The target is bacterial 6,7-dimethyl-8-ribityllumazine synthase.

Target sequence: MNCKEYNGNLNAKGLKFGLVISRHNDLFTRQLLSGALDCLSRHGAGEADIAIVWVPGAFEQPLAIQKLAKSGKYNALIALGAVIQGATPHASLINAQVTRALTQISLDSGIPVVDGIVAAENLDQAIERCGSKAGNRGWSAAQSAIEMAALMKQLD

Starting nanobody, numbered sequentially along its chain: QVQLVESGGGLVQTGGSLRLSCAASGRTFSIERMGWFRQAPGKEREFVSSIIFQGDITFYANSVKGRFTISRDNAKNTVYLQMNSLKAEDTAVYYCAAAVELRGHLGDEEAYDYWGQGTQVTVSS

Predicted starting complex, target first:
């Protein structure tokens, strides 16, 4: 095969990351943060190149992400949160609106924004998606952030 | 209400090893990470290494990666910095730092809440 390929490698050395973490359901979001930081560290990210911002809940994540994106300081941004189905019928609509906003911020800024918000129907599902049994969503979000940041550098 | 005491500094020849210890006391249950910084004469204090307690996630400055290892003993609230293959440029006062929250830029001094008094490491040829 002689065609030119562009592939983001999983080398985070020299890349800068902004992590926006929800305090809502922080038992789970701390696990997501741990997974993301573990992934970034093992792929060569420096502590000086990682910024962590806490927000009250998932609804507040798009504004914080937008501010970080506009700063020009980061190669990728990661939203980490946990939204567990509650008594209200609007939880899924709020999650969809947050995801749409994060996508728009990424497109507007040209900076990868990875949605690491776990939307769980119950506590058991949240435990599986925030822990090692089913894979840590924070880890996989960070891995995607590394790959996308590296890819963007290849594409200019 | 957290106190940090460094020990293990001293004089060592190039290529040698030292192990620094940082013992935390007081309200240690609130600590989420600890780290090491160093300051050579006439230079700004710089990040060396850190460990985040949940998951024992470690970070290293490029200048020490492969030579220094950070670890901890949870039962003793003590963090260690094993320094191998020491070079003259490793000569500095080494400071232990602790943070009760993971926030801000994790390599910045401002992200740490408590600091030790420092321990001198001198590497001679």

All structures and binding outcomes described here come from computation, not from experiment.

## Variant 1

Arg33→Pro + Leu106→Asp is a much poorer predicted binder than the starting design, and the nanobody cannot be placed reliably on the target. Binder Arg33 in CDR1 has no stable contact, whereas Leu106 in CDR3 rests against target Glu47, Ile50 and Ile52. Aspartate would put a charge on this largely nonpolar patch, although proline could also distort CDR1.

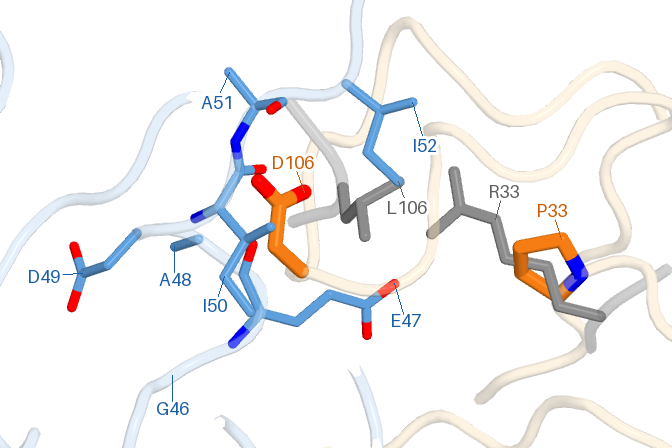
Leu106→Asp and Arg33→Pro overlaid on the earlier pose near target Glu47, Ile50 and Ile52, with old side chains gray, new ones orange and target residues blue. Here and below, any dashes link polar atoms that lie close in one sampled model; the text counts only contacts that most of the models share.

## Variant 2

With Ser50→Tyr + Gln54→Ser in CDR2, predicted binding is sharply reduced and no dependable pose emerges. Binder Ser50 originally hydrogen-bonds to target Glu47, and Gln54 to the helix residues Gln31 and Ser34. Tyrosine may be too bulky for the first site, or serine too short for the second.

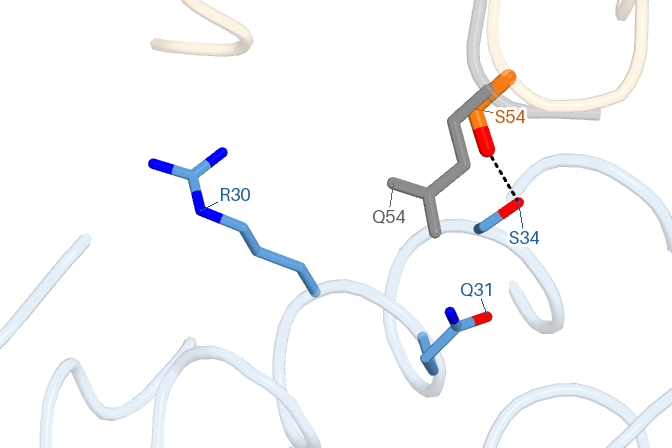
Gln54→Ser beside target Arg30, Gln31 and Ser34.

## Variant 3

Phe59→Leu alone is predicted to be strongly deleterious, leaving the binding mode uncertain. The CDR2 phenylalanine lies against target Ser41, Gly46, Glu47 and Ile50, spanning helix, loop and strand. Leucine is also hydrophobic, so the ring's size and flat shape probably matter.

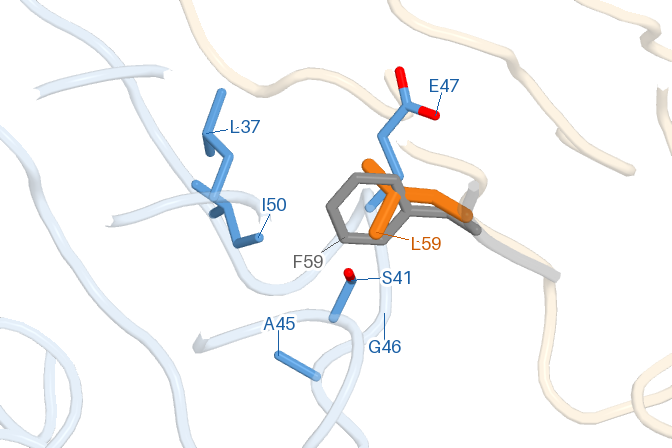
Phe59→Leu with target Ser41, Gly46, Glu47 and Ile50.

## Variant 4

The modelled interface improves greatly with His105→Ile in CDR3. Histidine touches target Ala51, while isoleucine reaches both Ala48 and Ala51. A branched hydrocarbon plausibly covers these small nonpolar side chains better than a polar ring does. This variant becomes the working design.

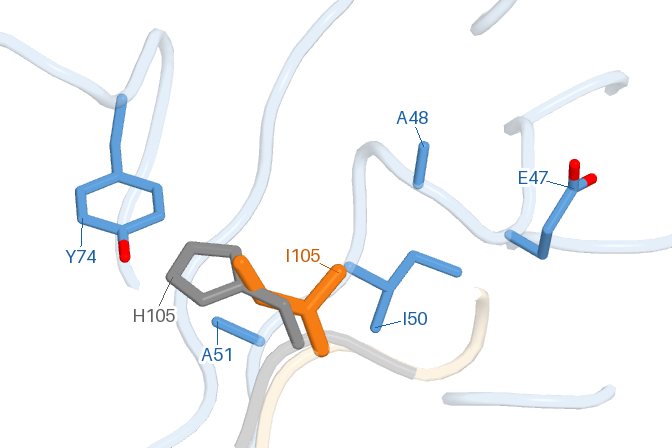
His105→Ile near target Ala48 and Ala51.

## Variant 5

Thr58→Asn + Gly104→Tyr is expected to hurt badly, and the complex has no trustworthy geometry. In the working design, binder Thr58 makes a backbone hydrogen bond with target Ser41, and Gly104 pairs its backbone with that of target Ile52. Either replacement might disturb the local conformation these bonds require.

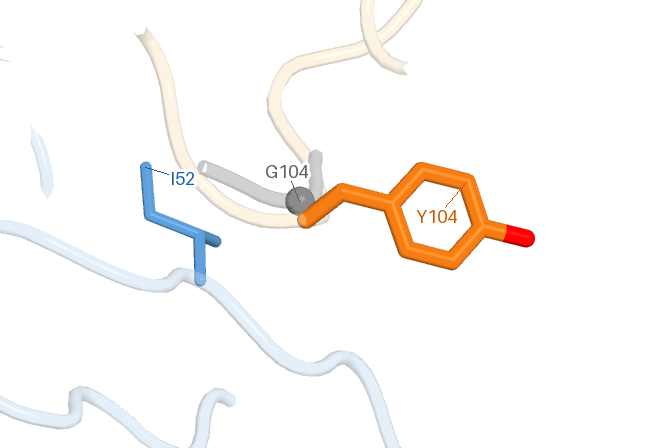
Gly104→Tyr beside target Ile52.

## Variant 6

Arg103→Val + Ile105→Pro gives a far poorer predicted binder, again without a settled pose. Binder Arg103 only grazes target Ile52, but Ile105 covers Ala48 and Ala51. Proline may sacrifice that packing and bend the CDR3 segment running along the target strand, though a contribution from valine cannot be excluded.

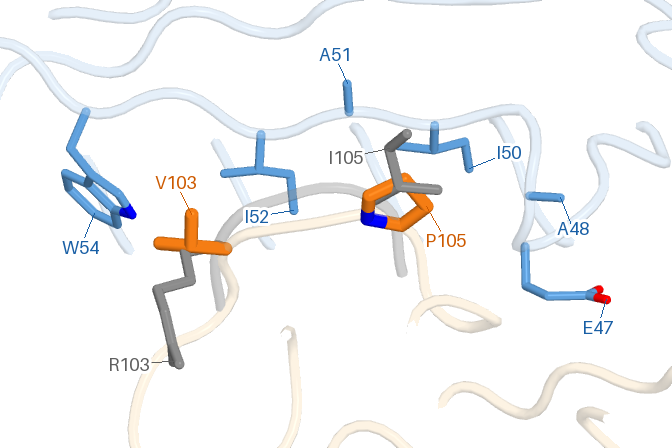
Ile105→Pro and Arg103→Val overlaid on the earlier pose near target Ala48, Ala51 and Ile52.

## Variant 7

Predicted binding is reduced by Ile105→Thr. Threonine keeps the contact with target Ala48 but loses Ala51. It shares isoleucine's branching while being shorter and more polar, which suggests that this site rewards nonpolar reach. The working design retains Ile105.

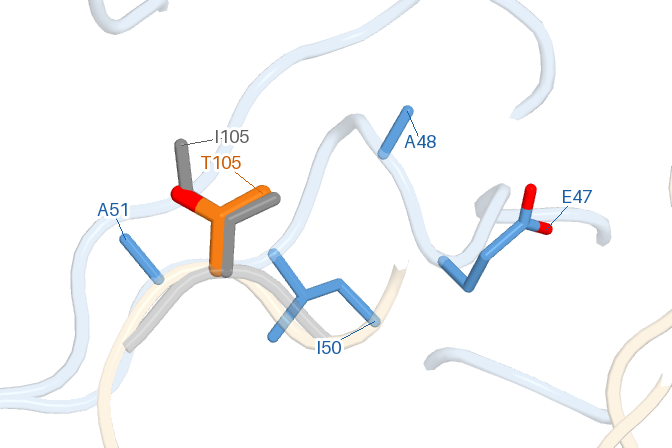
Ile105→Thr near target Ala48 and Ala51.

## Variant 8

Ile52→Val + Leu102→Ile is predicted to be beneficial. Binder residue 52 in CDR2 just brushes target Leu37 before and after. Residue 102 in CDR3 likewise keeps its packing against target Leu33 and its backbone hydrogen bond with Trp54. The contacts explain neither the gain nor which replacement supplies it. Both enter the working design.

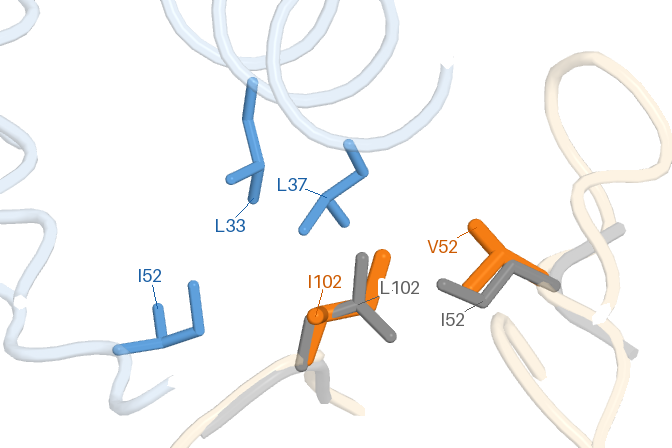
Leu102→Ile and Ile52→Val with target Leu33, Leu37 and Ile52.

## Variant 9

With Ile102→Lys + Leu106→Phe, the modelled interface deteriorates severely and the nanobody adopts a different pose. Lysine loses the contacts with target Leu33 and Trp54, consistent with a charged residue suiting a hydrophobic site poorly. Phenylalanine keeps the backbone bond to target Ile50, lies against Ile50, Ala51 and Ile52, and loses Leu106's packing and backbone bond with Glu47. Either replacement could drive the shift.

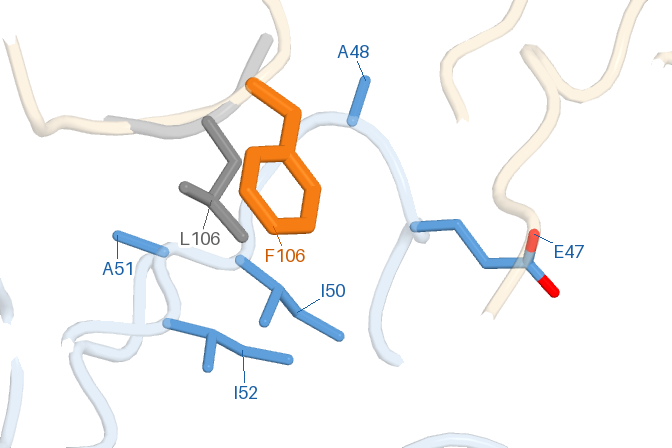
Leu106→Phe near target Glu47, Ile50, Ala51 and Ile52, with the old binder overlaid on the new pose.

## Variant 10

Arg33→Leu + Gln54→Leu is a better predicted binder. Binder residue 33 has no lasting target contact in either form. Leu54 preserves the packing and backbone bond with target Ser34 and adds packing against Gln31, while binder Glu101 gains a salt bridge to target Arg30. Leucine may fit the helix surface better, or removing Arg33 may free Glu101 to pair with the target. The effects cannot be separated, and both replacements join the working design.

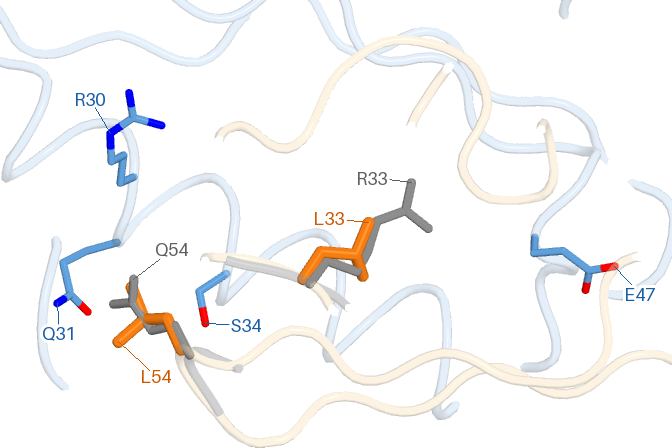
Gln54→Leu and Arg33→Leu with target Arg30, Gln31, Ser34 and Glu47.

## Variant 11

Predicted binding falls steeply with Leu54→Ile + Gly104→Tyr. Ile54 retains the contacts with target Gln31 and Ser34, and Tyr104 retains the backbone bond with target Ile52. Binder Phe59 picks up a contact with target Gly46, but the salt bridge from Glu101 to target Arg30 disappears. These modest changes do not fully explain so large a loss.

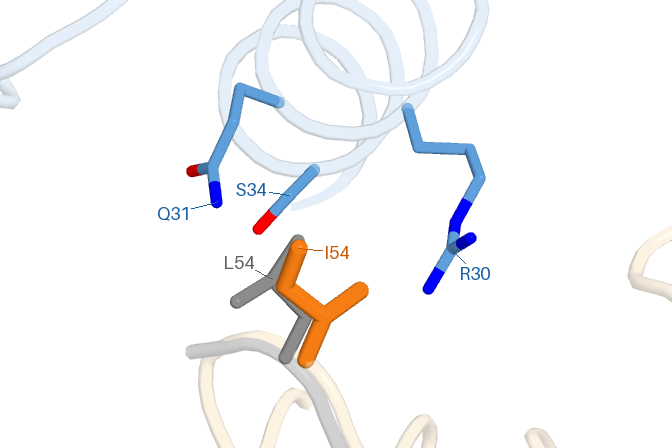
Leu54→Ile beside target Arg30, Gln31 and Ser34.

## Variant 12

Ile57→His + Ile102→Tyr is expected to hurt considerably, and no credible pose is obtained. Binder Ile57 in CDR2 normally sits against target Ser34, Leu37 and Asp38, and Ile102 against Leu33 on the same helix. Both replacements exchange a compact aliphatic group for a more polar ring, which either site may struggle to accommodate.

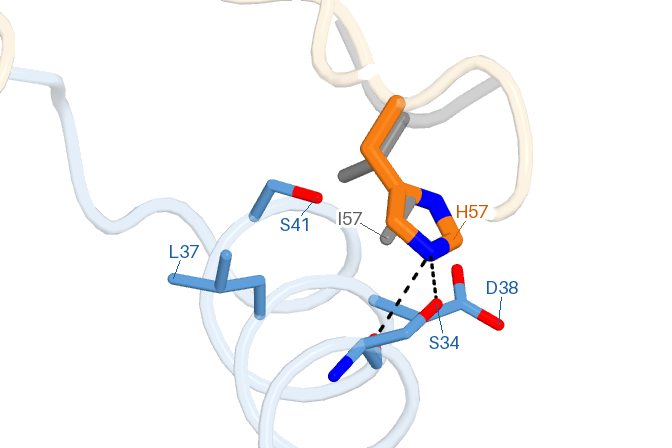
Ile57→His with target Ser34, Leu37, Asp38 and Ser41.

## Variant 13

Gly104→Ser by itself is predicted to be highly deleterious. The backbone bond with target Ile52 is lost, and serine makes only glancing contact with target Ile50 and Ile52. Tyrosine kept that bond in variant 11, yet both tyrosine-containing variants also fare badly. Glycine's small size or conformational freedom therefore seems important beyond the bond itself.

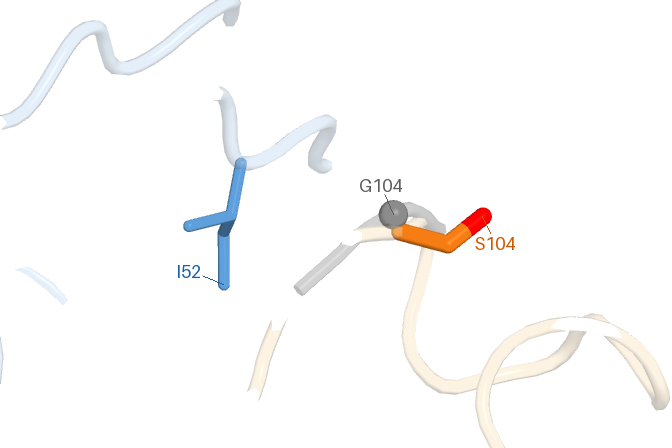
Gly104→Ser beside target Ile52.

## Variant 14

The modelled interface deteriorates markedly with Phe59→Tyr + Ile102→Val. Valine keeps the contacts with target Leu33 and Trp54. Tyrosine touches target Leu37 and hydrogen-bonds to its backbone, retaining Ser41 and Glu47 but losing Ile50. Elsewhere, binder Glu101 loses its salt bridge to Arg30, and Leu106 and Gly107 lose their backbone bonds to Glu47. The added hydroxyl may displace the binder, although the shorter valine could also contribute.

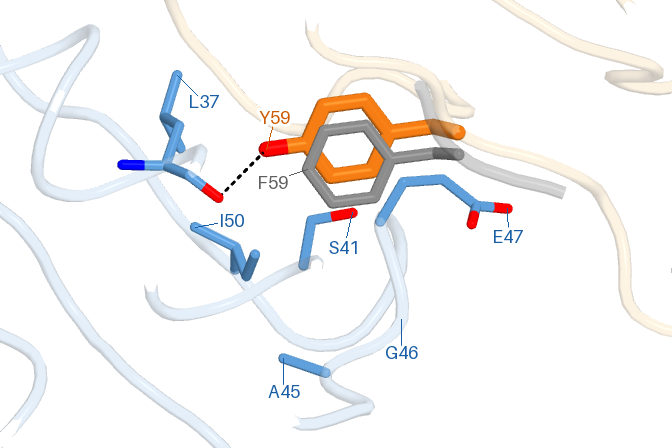
Phe59→Tyr with target Leu37, Ser41, Glu47 and Ile50.

## Variant 15

Leu54→Ile + Gly107→Arg yields a much poorer predicted binder. Ile54 holds target Ser34 but no longer touches Gln31. Arg107 lies against target Glu47 and Ala48, without glycine's backbone bond to Glu47 and without forming a salt bridge. Binder Leu106 also loses its backbone bond to Glu47, and Ile105 loses Ala48, suggesting that arginine crowds this loop. Ile54 may share the blame.

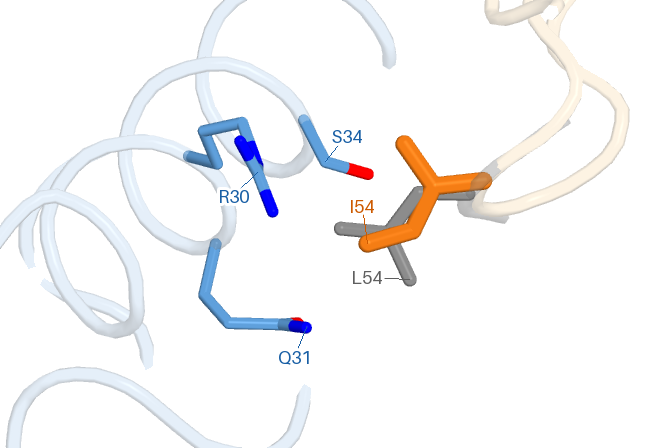
Leu54→Ile near target Arg30, Gln31 and Ser34.

## Final design and target preferences

The best design overall is variant 10, which carries Arg33→Leu + Ile52→Val + Gln54→Leu + Leu102→Ile + His105→Ile. It is a far better predicted binder than the starting nanobody, and its interface is modelled with confidence.

Final sequence: QVQLVESGGGLVQTGGSLRLSCAASGRTFSIELMGWFRQAPGKEREFVSSIVFLGDITFYANSVKGRFTISRDNAKNTVYLQMNSLKAEDTAVYYCAAAVEIRGILGDEEAYDYWGQGTQVTVSS

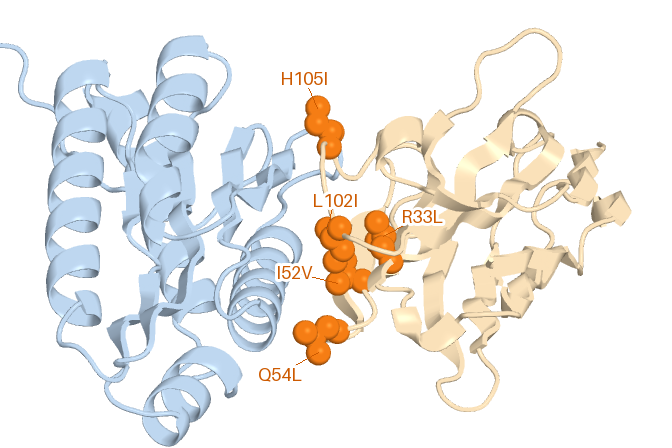
The whole final complex, with the target pale blue, the binder pale orange and side chains that differ from the start shown as orange spheres.

The predictions favor a CDR3 that pairs its backbone with the target, through Gly104 to Ile52, Leu106 to Ile50 and Glu47, and Gly107 to Glu47. Aliphatic side chains suit the surrounding surface: binder Ile102 against target Leu33, Leu106 against Ile50 and Ile52, and Ile105 across Ala48 and Ala51. Ile105 is the only gain traced to a single replacement.

Along the target helix, the favored CDR2 places Leu54 against Gln31 and Ser34, Ile57 against Ser34, Leu37 and Asp38, and Thr58 in a backbone bond with Ser41. The unsubstituted ring of Phe59 bridges target Ser41, Glu47 and Ile50, and framework Phe47 also meets Glu47. Acidic residues complement the target's arginines, with binder Glu32 pairing with Arg30, and Glu101 with Arg23 and Arg30.

Single replacements argue most directly against serine at binder position 104, leucine at 59 and threonine at 105. Paired replacements, where blame is less certain, also discourage charge or aromatic bulk at 102 and 106, large side chains at 104 and 107, proline at 105, tyrosine at 59, histidine at 57 and isoleucine at 54.